Design review of a nanobody against a HicB-like antitoxin

The target, a HicB-like antitoxin domain-containing protein from the Parcubacteria group: MHKNVNFSLPVMITKQNKRFVAYTPALDIATSGKTEKEVKKRFSEIVKLFLEEIIEAGTVSDVLTELGWKKEKESWTPPRVVSSLALSLQVRAFA

The starting nanobody: QVQLQESGGGLVQAGGSLRLSCAASGSSISDLYVDWDRQAPGKQRELVATISRSGRIKYADSVKGRFTISRDNAKNTVYLQMNSLKPEDTAVYYCNAKSFRRGEIAEDYWGQGTQVTVSS

Modelled complex:
């Protein structure tokens, strides 16, 4: 008998050099894929492996606290994304 | 870049044994999450066994007690010892390795596969 824990993470998907890159700031994890569907699948796999590894190592509290998660009783809450914006900047260009 | 080379497949009678090897180059095998997968004709690829970077091992229910995954860091190789083989174990066996760390894009590497055929 085993339990599954369901949760959701904020994930950003960008297109880089003809590939899709998925990234979550909640865990500082990224992966890539040729399509949006592929990158979502690979991302889920990598997140599961990461979480399993820190559980097996007994480092969940240390790792998630460093990443800004909050522990409340017996559960963990990821950092909340409050806004997303495109910041306009001007910098000196070098040729 | 990580490269994986499987070996050790072949034809064996039911009840027999084979030992598969997955030799890695381009990275230490202890830094990789390593799976053995298999794909029989007309079927989807299925996970057979895993060994984590810390050495934690998992098996598919269909192979528990018959197959053993192990790692030899000095030889940079992961093994799959297959005992009590059944015709249902007939498949192409693939070694898969994943490297992932914070701040890097995770990568997924596959070997070419090695055929295992179990005759009755």
């Amino acid at each position: 008998m085993h339990k599954n824990v369901n949760f959701s993470l904020p994930v950003m998907i960008t297109k880089q050099n003809k590939r899709f890159v998925a990234y979550t700031p909640a865990l500082d994890i990224a992966t890539s894929g040729k399509t949006e569907k592929e990158v979502k699948k690979r991302f889920s796999e990598i997140v599961k492996l990461f979480l399993e590894e820190i559980i097996e190592a007994g480092t969940v509290s240390d790792v998630l606290t460093e990443l800004g998660w909050k522990k409340e009783k017996e559960s963990w809450t990821p950092p909340r994304v409050v806004s997303s914006l495109a910041l306009s900047l001007q910098v000196r260009a070098f040729a | 870049q990580v490269q994986l080379q499987e070996s050790g497949g072949g034809l064996v009678q039911a009840g027999g044994s084979l030992r598969l090897s997955c030799a890695a180059s381009g990275s230490s095998i202890s830094d990789l999450y390593v799976d053995w997968d298999r794909q029989a004709p007309g079927k989807q690829r299925e996970l057979v066994a895993t060994i984590s970077r810390s050495g934690r091992i998992k098996y598919a229910d269909s192979v528990k007690g018959r197959f053993t995954i192990s790692r030899d860091n000095a030889k940079n190789t992961v093994y799959l010892q297959m005992n009590s083989l059944k015709p249902e174990d007939t498949a192409v066996y693939y070694c898969n390795a994943k490297s992932f760390r914070r701040g890097e894009i995770a990568e997924d590497y596959w070997g070419q596969g090695t055929q295992v055929t179990v005759s009755s």

The site combined a helical face of the target with a neighboring strand surface. The helices presented hydrophobic I46, L49, F50, V63 and L67 among charged residues, including R42, E45, E52, E53, E56 and E66. The strands contributed V21 and the stretch from D28 to S32. Residues are numbered sequentially along each chain, without an antibody numbering scheme. All structures and outcomes here were computed, and none was measured in an experiment.

In the starting model, the binder's CDR2 residues R53, R56 and K58 formed salt bridges with target E53, E56 and E52, respectively. Binder Y33 in CDR1, and K98 and F100 in CDR3, lay against target L49. Further along CDR3, R102 paired with target E66, while I105 and A106 met the strands. Each variant was built on the best design so far, called the incumbent, and compared with it.

The first variant combined G103Q and I105F in CDR3. Binder G103 had only grazed target D28, while I105 rested on target V21 and T31. The prediction flagged a possible loss of affinity, and the starting design stayed. No reliable pose emerged, so the new contacts were unknown. A rigid ring may have fitted poorly against the strands, or replacing glycine may have restricted the loop.

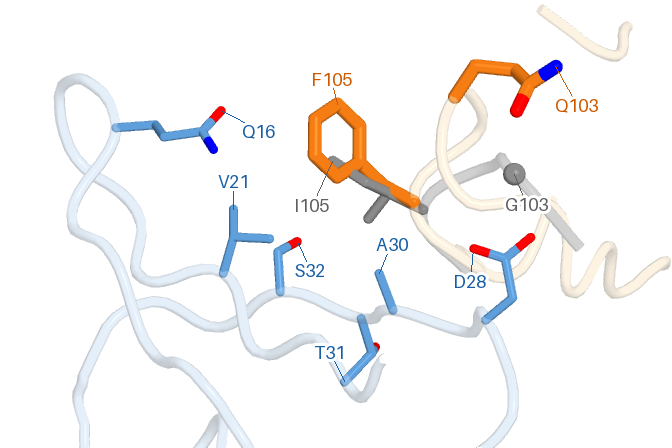
Binder changes I105F and G103Q near target V21, D28, A30 and T31, with old side chains in gray, new ones in orange and target residues in blue. Dashes in these pictures mark polar contacts in a single prediction; a bond that most other predictions lack is treated as absent in the text.

The next variant paired S54E in CDR2 with I105V. Binder S54 sat at the edge of target E56, and I105 covered V21 and T31. Predicted affinity was lower than the incumbent's, and neither change was kept. The model could not place the binder with confidence. Glutamate would have brought negative charge to an acidic helix, and valine would have shortened a hydrophobic contact, so either could have been responsible.

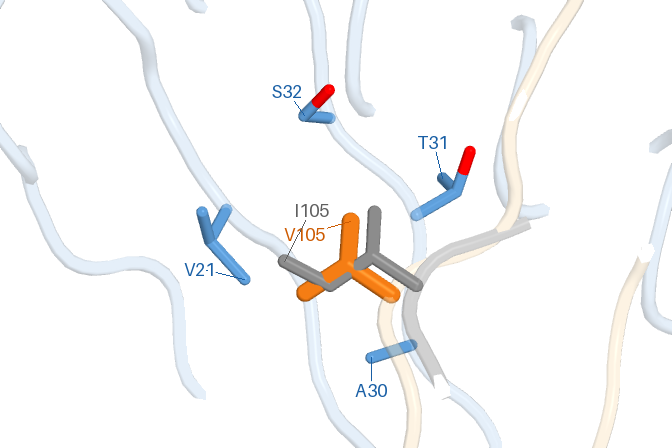
Binder I105V beside target V21, A30, T31 and S32.

Y33I and I105R replaced the binder tyrosine on target L49 and the isoleucine on V21 and T31. According to the model, binding moved downward, and the incumbent stood. With no dependable pose, the cause could only be inferred: isoleucine lacks the ring's reach, and arginine would have put a charge beside nonpolar V21.

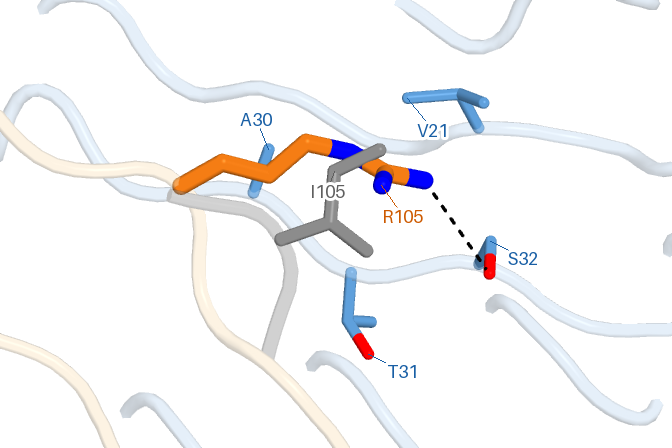
Binder I105R with target V21, A30, T31 and S32.

S28P in CDR1 and D108E in CDR3 altered two binder residues that had no steady contact with the target. This variant showed essentially unchanged predicted binding and was not carried forward. P28 stayed out of the interface, while the longer E108 reached target R42 and formed a salt bridge. An exposed ion pair can cost about as much in lost hydration as it returns, which may explain the lack of gain.

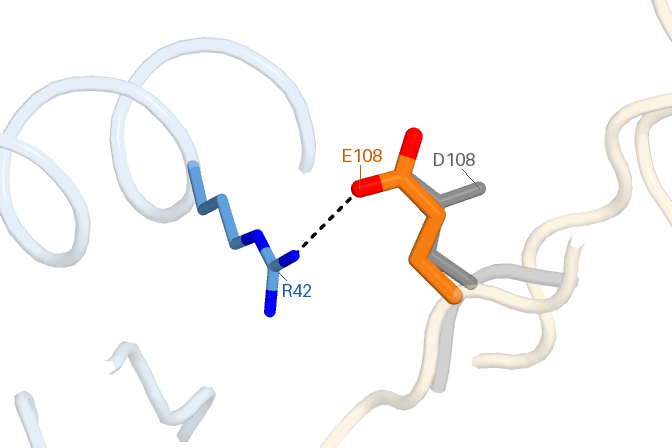
Binder D108E and target R42.

Y33N, S52N and I105N put asparagine in three places. The old binder residues had rested on target L49, brushed E56, and covered V21 and T31, respectively. A possible affinity loss was predicted, and the variant was set aside. Its pose was uncertain. Replacing two packing side chains with small polar ones plausibly weakened the hydrophobic contact.

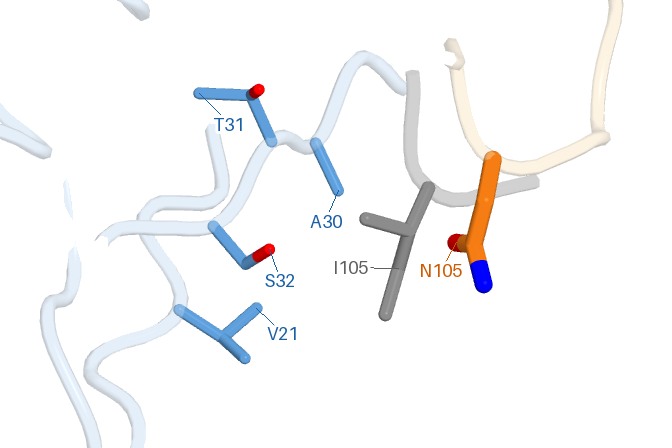
Binder I105N near target V21, A30, T31 and S32, with the variant laid onto the earlier design's pose.

K98R and F100Y were conservative changes in CDR3. Both original residues leaned on target L49, and F100 also touched I46. Against the incumbent, modelled affinity came out lower, so both were dropped. No trustworthy pose was available to explain this. Each change added polar bulk beside a hydrophobic patch, but their effects could not be separated.

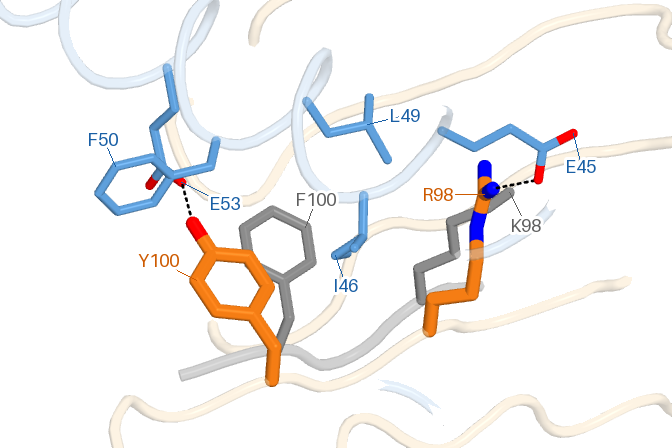
Binder F100Y and K98R near target E45, I46, L49, F50 and E53.

I105M was then combined with D108Y. Binder I105 lay on target V21 and T31, whereas D108 had no lasting contact. Predicted binding moved sharply upward, and this variant became the incumbent. M105 retained V21 and T31 and added A30. Y108 packed against target R42 and I46 and formed hydrogen bonds with E45 and the backbone of R42. Elsewhere, binder R102 lost its packing on target D28.

Flexible, unbranched methionine probably conformed well to the strands, while tyrosine offered the helix both a ring and a hydroxyl. Because the changes arrived together, neither could be given the credit alone.

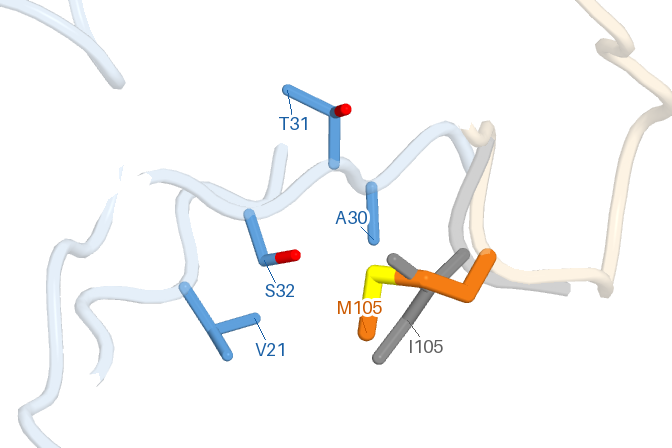
Binder I105M against target V21, A30, T31 and S32.

On this new background came R56V, E107L and Y108M. Binder R56 had packed and paired with target E56, E107 had skimmed S32, and Y108 had engaged R42, E45 and I46. The variant showed greatly reduced predicted binding and was discarded. The model found no convincing pose. Valine could not keep the salt bridge, nor methionine the tyrosine's hydrogen bonds, so the variant probably gave up support in two regions.

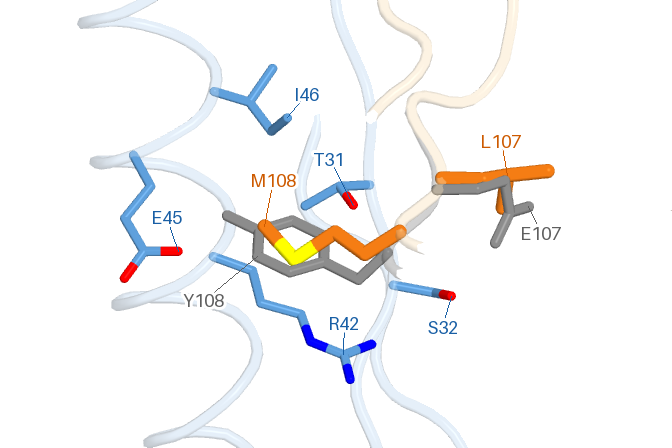
Binder Y108M and E107L near target T31, S32, R42, E45 and I46.

F100G, made alone, removed the binder ring that in the incumbent covered target I46, L49 and F50. The model flagged a large possible loss of affinity, and F100 stayed. Although no pose was reliable, the loss could be assigned to this position. Glycine probably left the hydrophobic patch uncovered and may also have loosened CDR3.

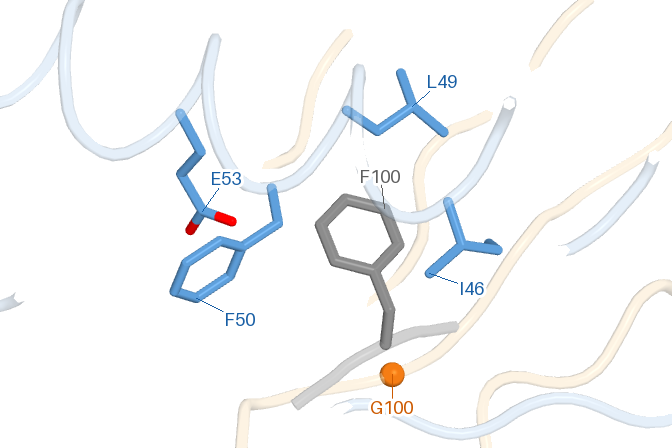
Binder F100G opposite target I46, L49, F50 and E53.

Another variant carried I57T, A106G and Y108D. Binder I57 had no regular target contact. A106 packed on target T31 and I46, and its backbone was hydrogen-bonded to A30 and T31. Y108 held R42, E45 and I46. Predicted affinity was far below the incumbent's, and nothing was retained. The pose was unresolved. Returning to aspartate removed the ring, and glycine may have destabilized the backbone pairing while giving up alanine's methyl contact.

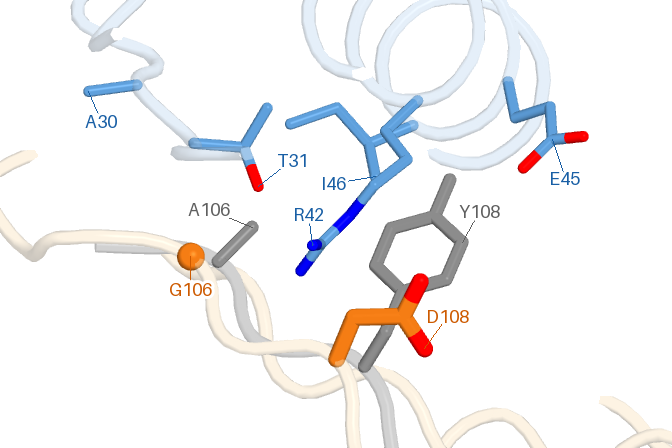
Binder A106G and Y108D near target A30, T31, R42, E45 and I46.

S52D, R56K and R102Y followed. Binder S52 lay just within reach of target E56, and R56 formed a salt bridge with it. R102 paired with E66 while resting on F50 and L67. In the model, binding moved steeply downward, leaving the incumbent in place. No credible pose came back. Aspartate beside E56 suggested repulsion, though the shorter lysine or the bulky tyrosine could also have contributed.

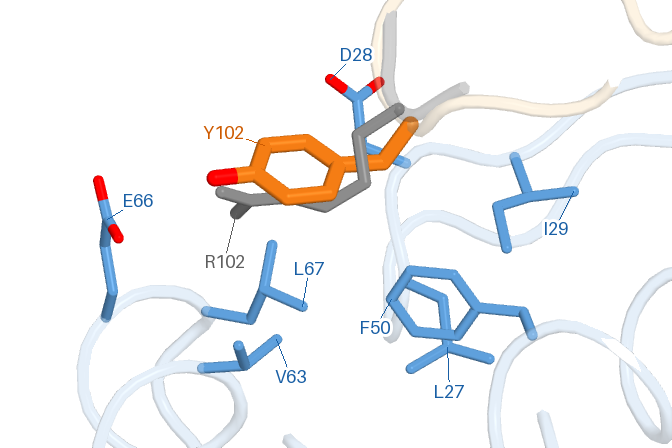
Binder R102Y among target D28, F50, V63, E66 and L67.

F100Y returned, this time with R102S. Binder F100 had covered target I46, L49 and F50, and R102 had touched F50, L67 and E66. The variant showed about the same predicted binding, so the incumbent was kept. Y100 preserved the ring's packing. S102 gave up the arginine's contacts but formed a hydrogen bond with the backbone of target L27, and binder R53 gained packing on target E53.

The E66 salt bridge thus appeared dispensable in this setting. The tolerance of tyrosine also cast suspicion on K98R in the earlier pairing, although the background had since changed.

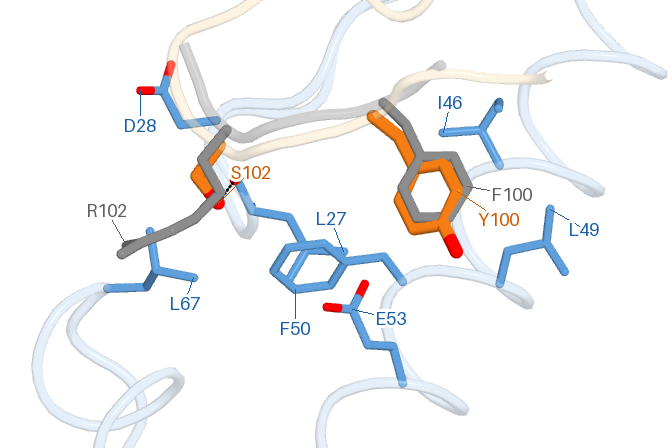
Binder R102S and F100Y near target L27, I46, L49, F50 and L67.

S54L was a single change at the CDR2 serine that made only glancing contact with target E56. The prediction flagged a possible affinity gain, and the variant became the incumbent. L54 packed on target E53, E56 and A57, and binder S52 gained a hydrogen bond to E56. Leucine probably covered the alanine and the nonpolar stems of the glutamates without adding the negative charge that S54E had brought. Even this acidic helix offered a hydrophobic contact.

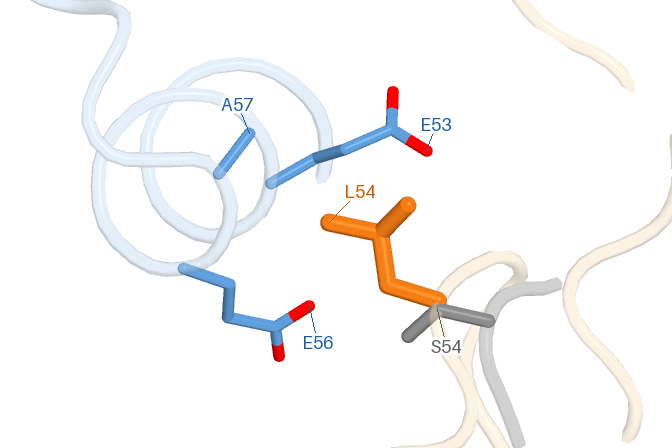
Binder S54L against target E53, E56 and A57.

F100R, also alone, replaced the binder ring over target I46, L49 and F50. Modelled affinity was far lower than the incumbent's, and the change was rejected. The binder could not be placed reliably. Taken with the loss for glycine and the tolerance of tyrosine, this suggested that the patch needed a broad ring, for which a long charged chain was a poor substitute.

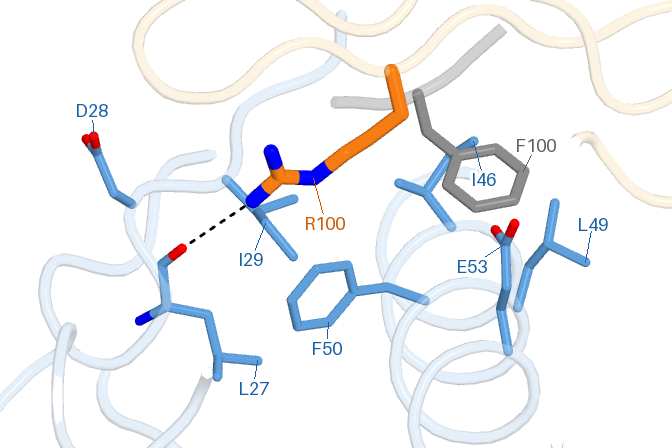
Binder F100R near target I29, I46, L49, F50 and E53.

S28P was revisited alongside S52K and R101G. Binder S28 was clear of the target, S52 had a hydrogen bond to target E56, and R101 only brushed D28. Predicted binding moved upward, and all three changes entered the incumbent. K52 formed a salt bridge with E56, P28 still made no steady contact, and G101 lightly touched D28 and I29. Lysine's charge suited the acidic helix, consistent with losses in the variants carrying asparagine or aspartate there. However, proline and glycine could have helped by reshaping their loops, so the source of the gain remained open.

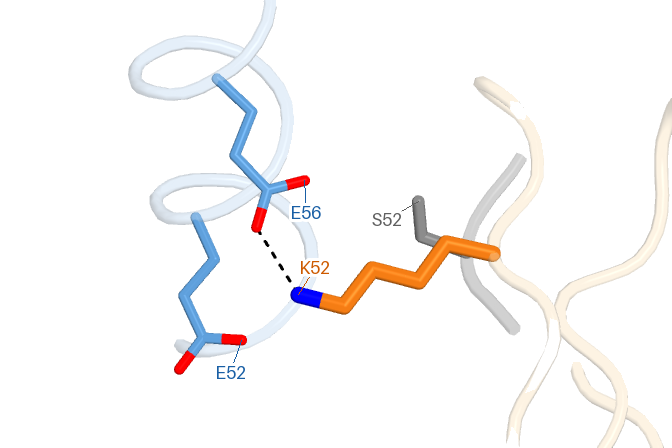
Binder S52K with target E52 and E56.

Y33P, R56F and Y108R replaced the binder residues that contacted target L49, paired with E56, and engaged R42, E45 and I46, respectively. This variant showed much weaker predicted binding and was not kept. It had no dependable pose. Proline may have distorted CDR1, phenylalanine could not form the salt bridge, and the new arginine may have been repelled by target R42.

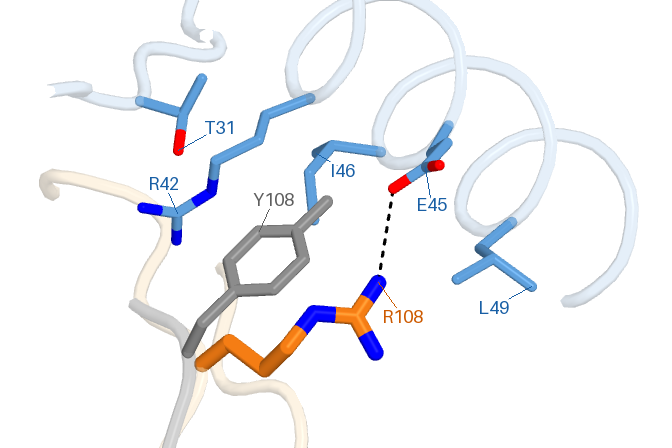
Binder Y108R near target T31, R42, E45, I46 and L49.

The best design overall carried S28P, S52K, S54L, R101G, I105M and D108Y. It was predicted to bind far better than the start, with moderate confidence in the modelled interface.

Its sequence: QVQLQESGGGLVQAGGSLRLSCAASGSPISDLYVDWDRQAPGKQRELVATIKRLGRIKYADSVKGRFTISRDNAKNTVYLQMNSLKPEDTAVYYCNAKSFGRGEMAEYYWGQGTQVTVSS

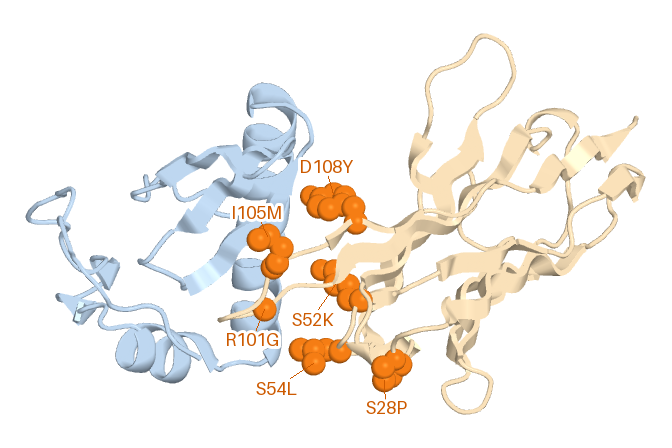
The whole final complex, with the target in pale blue, the binder in pale orange and the side chains that differ from the start as orange spheres.

For this target, the predictions favored an aromatic residue at binder position 100, over target I46, L49 and F50. Phenylalanine served, tyrosine was tolerated in one pairing, and glycine and arginine were costly. They also favored M105 on target V21, A30 and T31 together with Y108 against R42, E45 and I46. In the final model, binder G103 and A106 paired through their backbones with target D28 and A30, an arrangement likely worth preserving.

On the acidic helix, the predictions favored leucine at binder position 54 and were consistent with positive side chains at 52, 53 and 56 facing target E53 and E56. Binder Y33 and K98 flanked target L49 and looked safest left alone, while position 102 had some latitude. The changes to avoid, on evidence from combined variants only, were acids at 52 or 54, polar, smaller or aromatic residues at 105, and replacement of R56 or Y108.